User: One feature of this site stands out: an aspartate on a short loop beside the target's helices. The target is UPF0122 protein NCTC13149_01053 from Peptoniphilus, possibly just one domain of it.

Target sequence: MEDKFFRINTLMDFYGSLLPQKQRRVMSMYYIYDCSLNEIANEFNISKQAVSDNMKRAENNLENYEKKLKLIDITKKRDKETLLKKEKLEKYFDEFEKNSREYDKVLYKKIKTLILE

Starting nanobody: QVKLEESGGGLVQAGGSLRLSCAASERTSSILGMAWFRQAPGAEREFVAVILWKRGRTYYADSVKGRFTISRDNAKVTVYLQMNNLKREDTAVYFCAVQTNPGFTFNPASMDYWGQGTQVTVSS

Co-folded model of the target and the binder:
């Protein structure tokens, strides 16, 4: 349940604009405005089952967009690589600071800040 | 404009509990949700929990599920974070945030207003 909520929110953030307008509106009412299925059904003058079916189609469309475009996977991989690089750099900066006797501390701090920013 | 005032942070031993609160000034009736984020030293701000305002549905980061509980008091426009079984990894500045414009939650960029943060420190 909560994993689906997180997944759908991420998919909507990347691909929501690709959905048909009605699907986007239904998903927004449910996931952003916290509307019940009954409230959405009343808004569109359709059955609760039709709302549920519309949301399932939207979910399938969103997952298919990610299968084809992989923007979420690419972003996750890039973020992970950036984090790992930052962690390694922080370790090396720590080692340099502890093992070096004399260095230009003003220039060093400028370089460290620029790189870890 | 929505002003956020956090309280309840402090120093606590591992395994202990804290309860954070965040009161919002009511300048608009369009609050969509209130959330907690946290930021450890040298880390990016990360999502902790959210409560959606209309029906009160709640969602949690995996790292805090079963230990933290978000709740609200609609009359006061206040959100709470009950933090139980605290671990050293929970040490961070905790920020309250409010979403008033449509956008998908859990992204810091979707939050329109932020509190100043309250420090939580978990000691061994």
């Amino acid at each position: 349940m909560e994993d689906k909520f997180f997944r759908i929110n991420t998919l909507m953030d990347f691909y929501g604009s690709l959905l048909p307008q009605k699907q986007r509106r239904v998903m927004s009412m449910y996931y952003i405005y916290d509307c019940s299925l009954n409230e959405i059904a009343n808004e569109f003058n359709i059955s609760k089952q039709a709302v549920s079916d519309n949301m399932k189609r939207a979910e399938n469309n969103l997952e298919n967009y990610e299968k084809k475009l992989k923007l979420i996977d690419i972003t996750k991989k890039r973020d992970k690589e950036t984090l790992l690089k930052k962690e390694k750099l922080e370790k090396y900066f720590d080692e340099f600071e502890k093992n070096s006797r004399e260095y230009d501390k003003v220039l060093y701090k400028k370089i460290k800040t620029l790189i870890l920013e | 404009q929505v002003k956020l005032e956090e309280s309840g942070g402090g120093l606590v031993q591992a395994g202990g509990s804290l309860r954070l609160s965040c009161a919002a000034s009511e300048r608009t009736s369009s609050i969509l949700g209130m959330a907690w984020f946290r930021q450890a030293p040298g880390a990016e701000r990360e999502f902790v929990a959210v409560i959606l305002w209309k029906r009160g549905r709640t969602y949690y980061a995996d790292s805090v599920k079963g230990r933290f509980t978000i709740s609200r008091d609609n009359a006061k426009v206040t959100v709470y974070l009950q933090m139980n079984n605290l671990k050293r990894e929970d040490t961070a500045v905790y920020f309250c945030a409010v979403q008033t414009n449509p956008g998908f939650t859990f992204n810091p960029a979707s939050m329109d207003y932020w509190g100043q943060g309250t420090q939580v420190t978990v000691s061994s």

How do the two meet?

Advisor: Nothing here is measured; all structures and outcomes come from computational prediction. Numbering is sequential along each chain, with no antibody scheme. The binder's CDR2 loop lies against that aspartate, the target's Asp34, while CDR3 rests on the helices around the target's Asn9 and Ile32. Each step is compared with the current lead, initially this nanobody.

User: The first step puts alanine in place of Leu52, arginine in place of Lys54 and tyrosine in place of Phe104. On the target, Leu52 touches Phe5 and Asp34; Lys54 touches Asp34 and Cys35 and pairs with Glu39; Phe104 meets Asn9, Met12 and Ile32. Does the modelled complex tighten or loosen?

Advisor: It loosens, so the lead stands. Arg54 keeps lysine's contacts, but Ala52 loses Phe5 and Tyr104 retains only Asn9. The added hydroxyl may suit that greasy patch poorly, though no replacement is isolated.

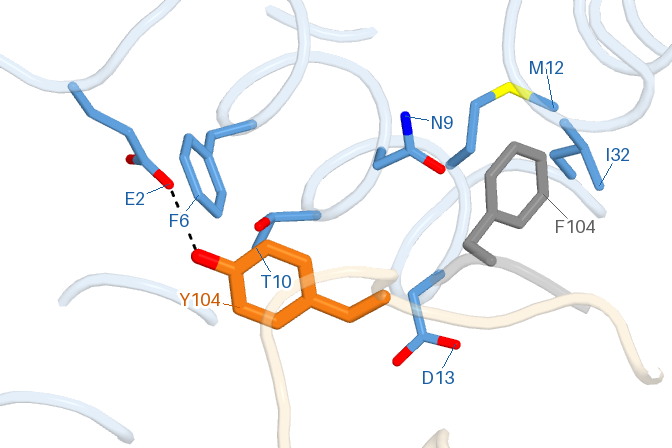
Tyrosine in place of Phe104 near target Asn9, Met12 and Ile32, with the old side chain gray, the new one orange and target residues blue. In every panel, a dashed line is a polar contact in that particular model; the text goes by what most predictions agree on, which may be fewer bonds.

User: Would methionine in place of Leu52, which touches target Phe5 and Asp34, strengthen the grip?

Advisor: No, predicted binding stays roughly where it is, and the lead is unchanged. Met52 keeps Asp34 but loses Phe5, suggesting that this contact is dispensable.

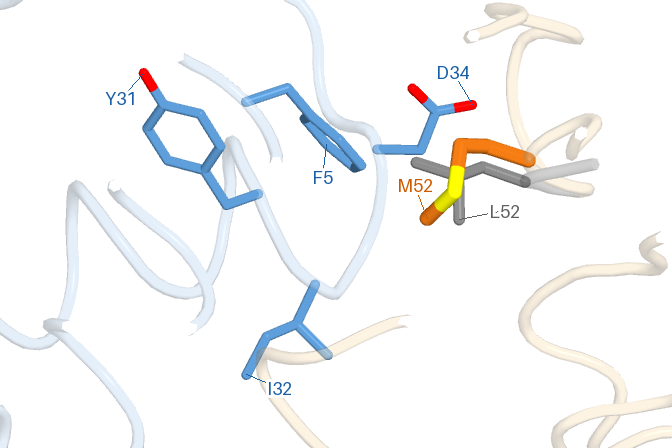
Methionine in place of Leu52, with target Phe5, Ile32 and Asp34.

User: Phe106 rests on the target's Phe5. Does glycine in place of Phe106 make a better binder?

Advisor: No, it is predicted to be no different, and Phe106 stays. Gly106 only grazes target Phe6, so the ring apparently contributes little in this design.

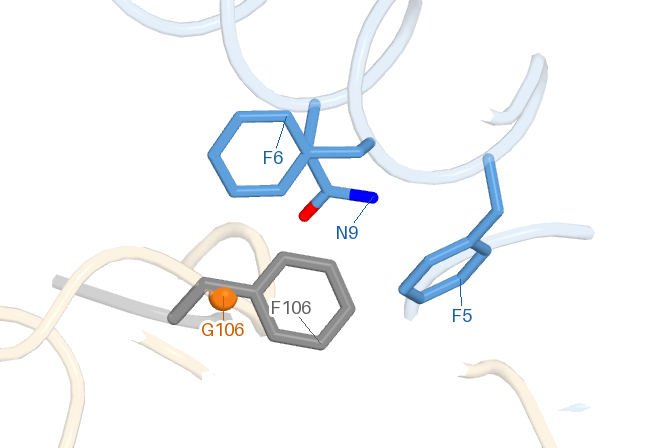
Glycine in place of Phe106, with target Phe5, Phe6 and Asn9.

User: Gly103 just brushes the target's Ile32. Does leucine in place of Gly103 tighten or loosen things?

Advisor: It tightens the modelled complex, giving a new lead. Leu103 itself still only brushes Ile32, but the binder's Pro102 now meets that residue, and Phe104 reaches target Met27 and Tyr31. Binder Thr105 loses its backbone hydrogen bond to target Asn9. Replacing a flexible glycine may settle CDR3 into a better shape for packing.

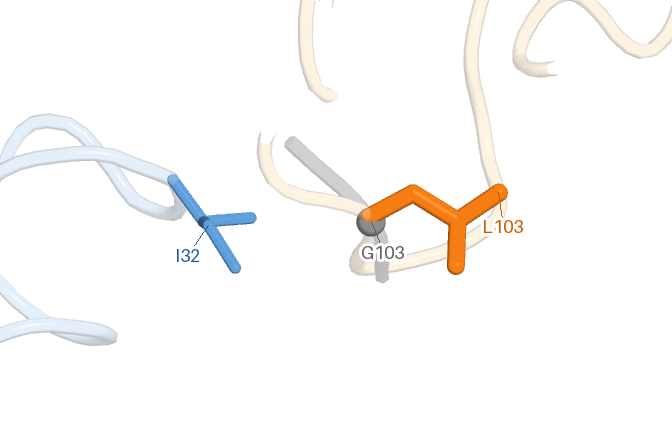
Leucine in place of Gly103, beside target Ile32.

User: Next come methionine in place of Leu52, histidine in place of Lys54 and tyrosine in place of Asn107. Leu52 touches target Phe5 and Asp34, Lys54 lies on Asp34 and Cys35 with a salt bridge to Glu39, and Asn107 skims Asp13. Would these strengthen the grip?

Advisor: Yes, predicted binding strengthens, and all three enter the lead. His54 keeps Asp34 and Cys35 while packing against Glu39 and hydrogen bonding to it. Binder Arg55 gains a hydrogen bond to the Cys35 backbone. Met52 touches Asp34, and Tyr107 grazes target Thr10. A closer fit to the loop is plausible, but the credit cannot be divided.

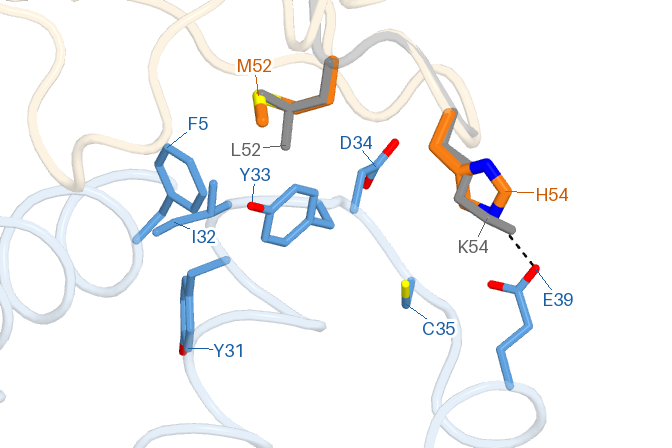
Histidine in place of Lys54 and methionine in place of Leu52, with target Asp34, Cys35 and Glu39.

User: Arg55 now lies along target Asp34, Cys35 and Ser36, with hydrogen bonds and a salt bridge to Asp34. Tyr59 and Phe106 both touch target Phe5 and Phe6, and Tyr59 also meets Glu2. Do tyrosine in place of Arg55, leucine in place of Tyr59 and valine in place of Phe106 make a better binder?

Advisor: No, a far worse one by prediction, and the lead stays. No reliable arrangement emerges, so new contacts cannot be read. Losing a positive charge beside Asp34 could matter, as could losing two rings.

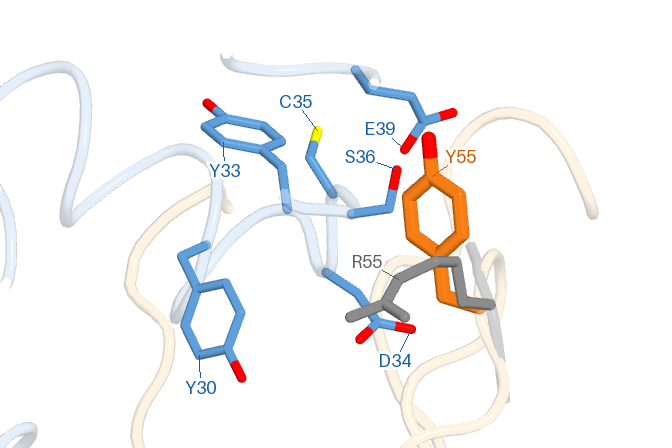
Tyrosine in place of Arg55, laid onto the earlier design's pose near target Asp34, Cys35 and Ser36.

User: What about isoleucine in place of Arg55, histidine in place of Tyr59 and tyrosine in place of Phe104? The first two have the contacts just described, while Phe104 now sits among target Asn9, Met12, Asp13, Met27, Ser28, Tyr31 and Ile32. Tighter or looser?

Advisor: Far looser in the model, with no trustworthy docking, so none is kept. Isoleucine cannot form a salt bridge, and tyrosine brings a hydroxyl into a crowded pocket; either might contribute, alongside the histidine.

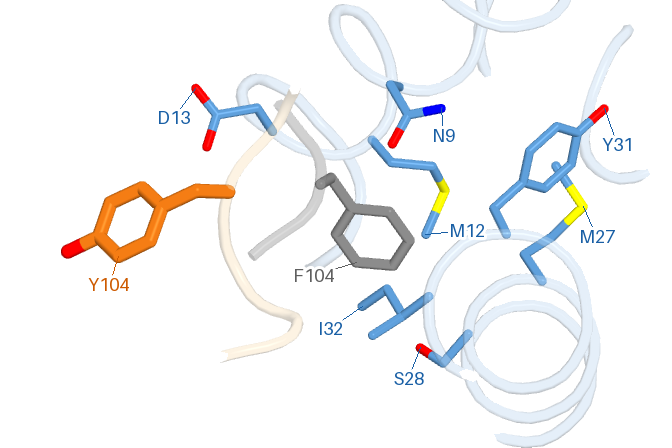
Tyrosine in place of Phe104, overlaid on the earlier pose among target Met12, Met27, Tyr31 and Ile32.

User: Would threonine in place of Tyr59, which covers target Glu2, Phe5 and Phe6, strengthen the grip?

Advisor: No, it weakens the predicted grip, and Tyr59 stays. Thr59 hardly reaches the two phenylalanines. Binder Arg57 also stops packing on Asp34, and binder Lys65 loses its salt bridge to Glu2. In this design, threonine seems too short to fill the ring's space.

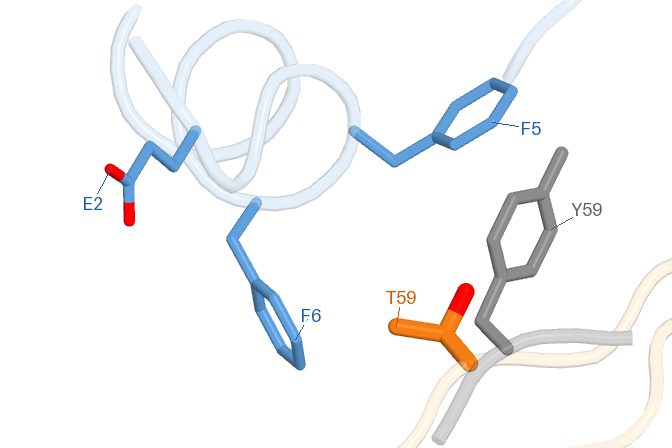
Threonine in place of Tyr59, with target Glu2, Phe5 and Phe6.

User: Take serine in place of Arg55, phenylalanine in place of Tyr59 and glutamine in place of Phe106. Arg55 holds the target's Asp34 loop, and the other two lie on its Phe5 and Phe6. Is this a better binder?

Advisor: No, it is expected to be far worse, and the lead is retained. Its placement is too uncertain to yield contacts. Serine lacks arginine's reach and charge, a possible cause, though the other replacements may share the blame.

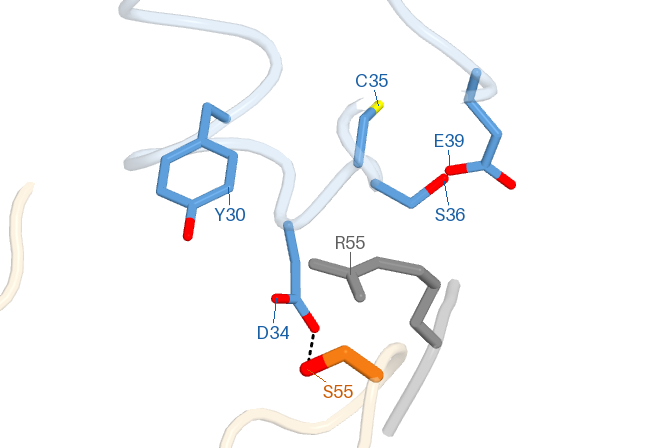
Serine in place of Arg55, with target Asp34, Cys35 and Ser36.

User: Thr105 rests against target Asp13. Does glycine in place of Thr105 tighten or loosen the complex?

Advisor: It tightens the computed complex and becomes the current lead. Gly105 restores the backbone hydrogen bond to target Asn9. Without a side chain, the loop can probably approach the helix more closely.

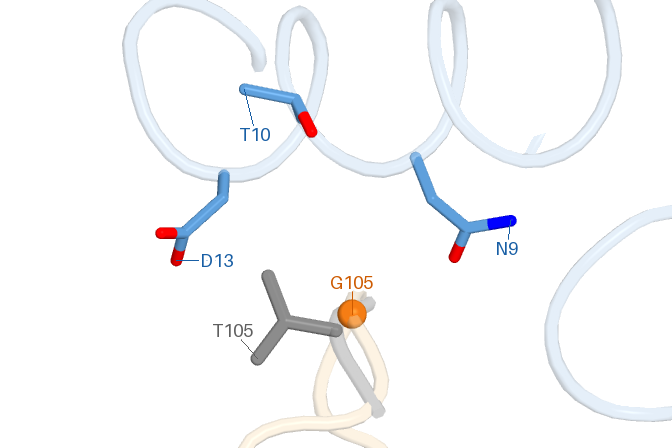
Glycine in place of Thr105, with target Asn9, Thr10 and Asp13.

User: Trp53 skims target Asp34, Tyr59 sits on Phe5 and Phe6, and Leu103 brushes Ile32. Would methionine in place of Trp53, threonine in place of Tyr59 and glycine in place of Leu103 strengthen the grip?

Advisor: No, predicted binding stays about level, and the lead carries on. Met53 and Gly103 make the same faint contacts as their predecessors. Thr59 now packs on both phenylalanines and hydrogen bonds to target Asp3. Binder Met52 and Arg57 gain Phe5, and Phe106 gains Asn9. These gains may compensate, so the earlier effects at binder positions 59 and 103 seem to depend on context.

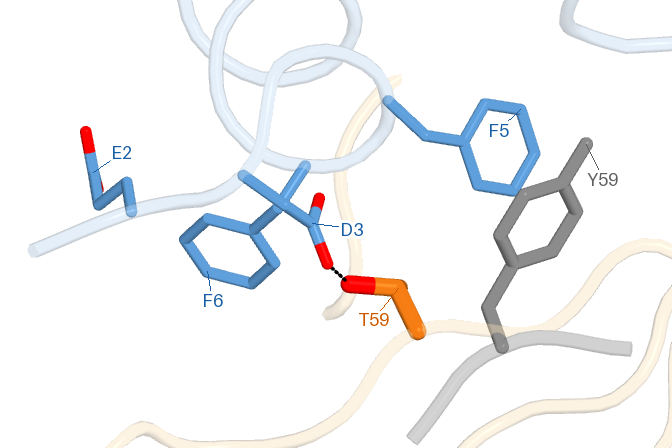
Threonine in place of Tyr59, with target Asp3, Phe5 and Phe6.

User: The binder's Leu32 touches target Tyr33, Arg55 holds the Asp34 loop, and Tyr59 covers Phe5 and Phe6. Do glutamine in place of Leu32, isoleucine in place of Arg55 and glutamate in place of Tyr59 improve the binder?

Advisor: No, the prediction is far worse, with no dependable binding position, and all are dropped. Removing a positive charge and adding a negative one probably suits this acidic surface badly, although the glutamine may also matter.

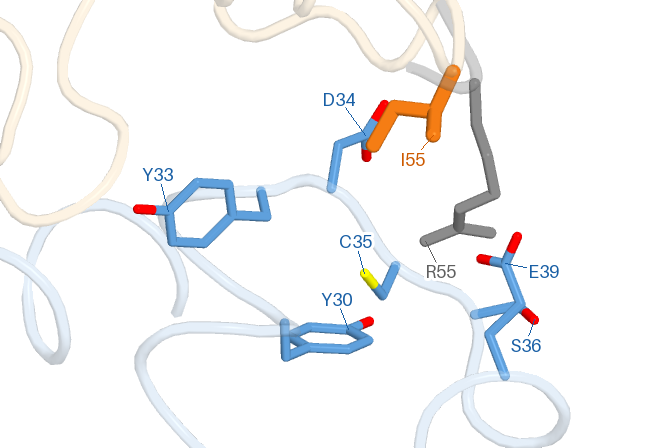
Isoleucine in place of Arg55, superimposed on the earlier pose near target Asp34, Cys35 and Ser36.

User: Gly105 bonds to target Asn9 through its backbone. Does tyrosine in place of Gly105 tighten or loosen the complex?

Advisor: It loosens the modelled complex greatly, so glycine stays. Tyr105 packs on Asn9 and Asp13, but the hydrogen bond disappears. Binder Phe104 loses Met27 and Tyr59 loses Phe6, though Met52 gains Phe5. The bulky ring likely props the loop away from the helix.

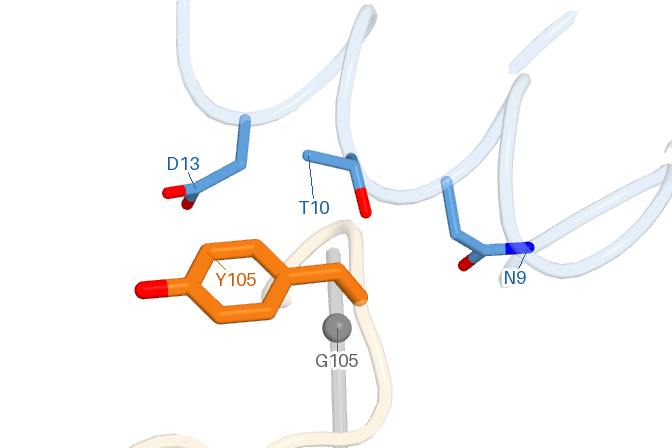
Tyrosine in place of Gly105, with target Asn9, Thr10 and Asp13.

User: Gly56 makes a backbone hydrogen bond to target Asp34. Would serine in place of Gly56 strengthen the grip?

Advisor: No, expected binding is much the same, and the lead keeps glycine. Ser56 preserves the bond, which needs no particular side chain.

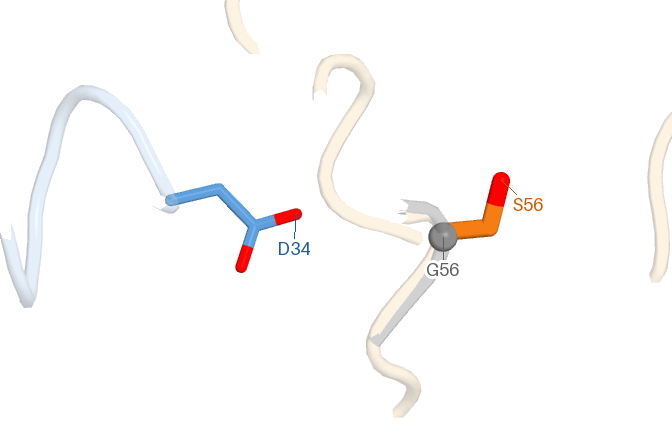
Serine in place of Gly56, beside target Asp34.

User: Thr58 has no steady contact with the target. Does histidine in place of Thr58 make a better binder?

Advisor: No, it is no different in the model and is not adopted. His58 grazes target Glu2, and binder Lys65 packs against that residue, but both changes seem too peripheral to matter.

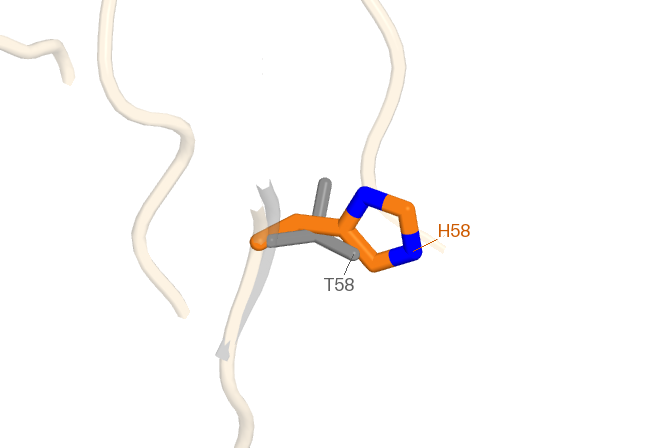
Histidine in place of Thr58, with no target residue near enough to draw.

User: Tyr107 now leans on target Asp13. Does tryptophan in place of Tyr107 tighten or loosen the complex?

Advisor: Neither; the modelled complex holds about as well, and Tyr107 stays. Trp107 rests on target Thr10 instead, apparently trading one contact for a comparable one.

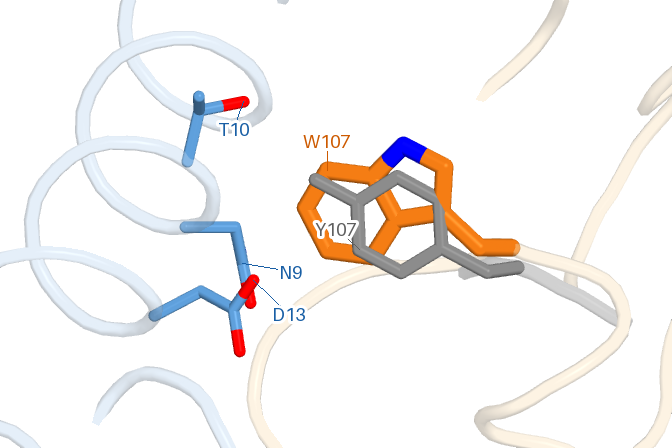
Tryptophan in place of Tyr107, with target Asn9, Thr10 and Asp13.

User: His54 bonds to target Glu39 and touches Asp34 and Cys35, Arg55 spans Asp34 to Ser36, and Tyr59 covers Phe5 and Phe6. Would asparagine in place of His54, lysine in place of Arg55 and phenylalanine in place of Tyr59 strengthen the grip?

Advisor: No, the predicted grip weakens, and the lead holds. Phe59 keeps both contacts. Asn54 bonds to the backbone of target Tyr33 and Asp34, while Lys55 keeps its backbone bond to Asp34 but forms its salt bridge with Glu39. Neither touches Cys35, so thinner coverage of the loop may explain the decline.

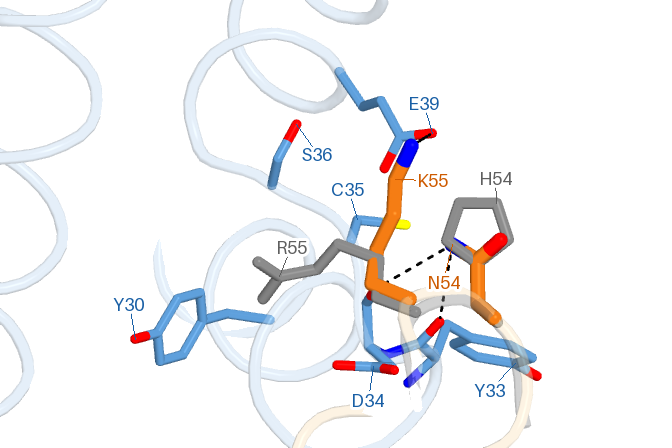
Lysine in place of Arg55 and asparagine in place of His54, with target Tyr33, Asp34 and Glu39.

User: Phe104 fills the target pocket lined by Met12, Met27, Tyr31, Ile32 and their polar neighbors. Does leucine in place of Phe104 make a better binder?

Advisor: No, a far worse one by prediction, so phenylalanine stays. Leu104 only skims Asp13 and Ile32. Binder Pro102 loses Ile32, Tyr59 loses Phe6, and Arg55 loses its bond to the Cys35 backbone. The pocket seems to need a large, flat ring, which may steady the whole interface.

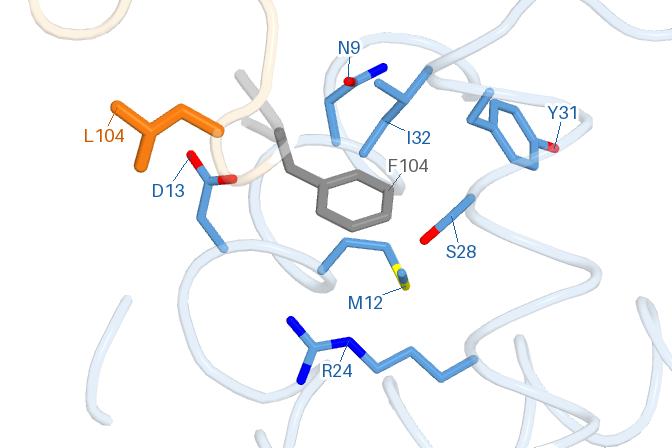
Leucine in place of Phe104, with target Met12, Asp13, Tyr31 and Ile32.

User: Which design comes out best overall?

Advisor: The lead carrying Met52, His54, Leu103, Gly105 and Tyr107. It is predicted to bind far better than the starting nanobody, with a confidently modelled interface.

Final sequence: QVKLEESGGGLVQAGGSLRLSCAASERTSSILGMAWFRQAPGAEREFVAVIMWHRGRTYYADSVKGRFTISRDNAKVTVYLQMNNLKREDTAVYFCAVQTNPLFGFYPASMDYWGQGTQVTVSS

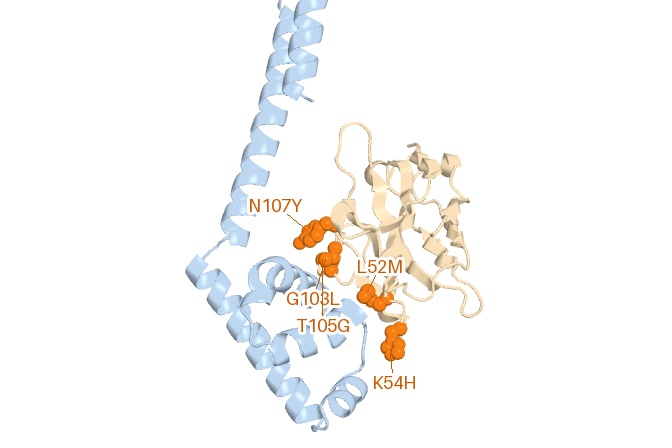
The whole final complex, target pale blue and binder pale orange, with side chains that differ from the start as orange spheres.

User: What does this target want from a binder?

Advisor: The predictions favor phenylalanine at binder position 104, filling the pocket around target Met12, Met27, Tyr31 and Ile32. Next to it they favor glycine at 105, whose backbone bonds to target Asn9, and, depending on context, leucine at 103.

Against the target's Asp34 loop, they favor histidine at binder position 54, bonding to Glu39, and arginine at 55, pairing with Asp34. Every variant lacking Arg55 fares worse, but each also changes Tyr59 and another residue, so its importance is inferred. Over target Phe5 and Phe6, tyrosine at 59 is the safer choice, though threonine is tolerated in one combination. Binder positions 52, 56, 58, 106 and 107 accept the single replacements tried.

The predictions argue against a smaller side chain at 104, bulk at 105 and, less firmly, a hydroxyl on the ring at 104 or the loss of positive charge at 55.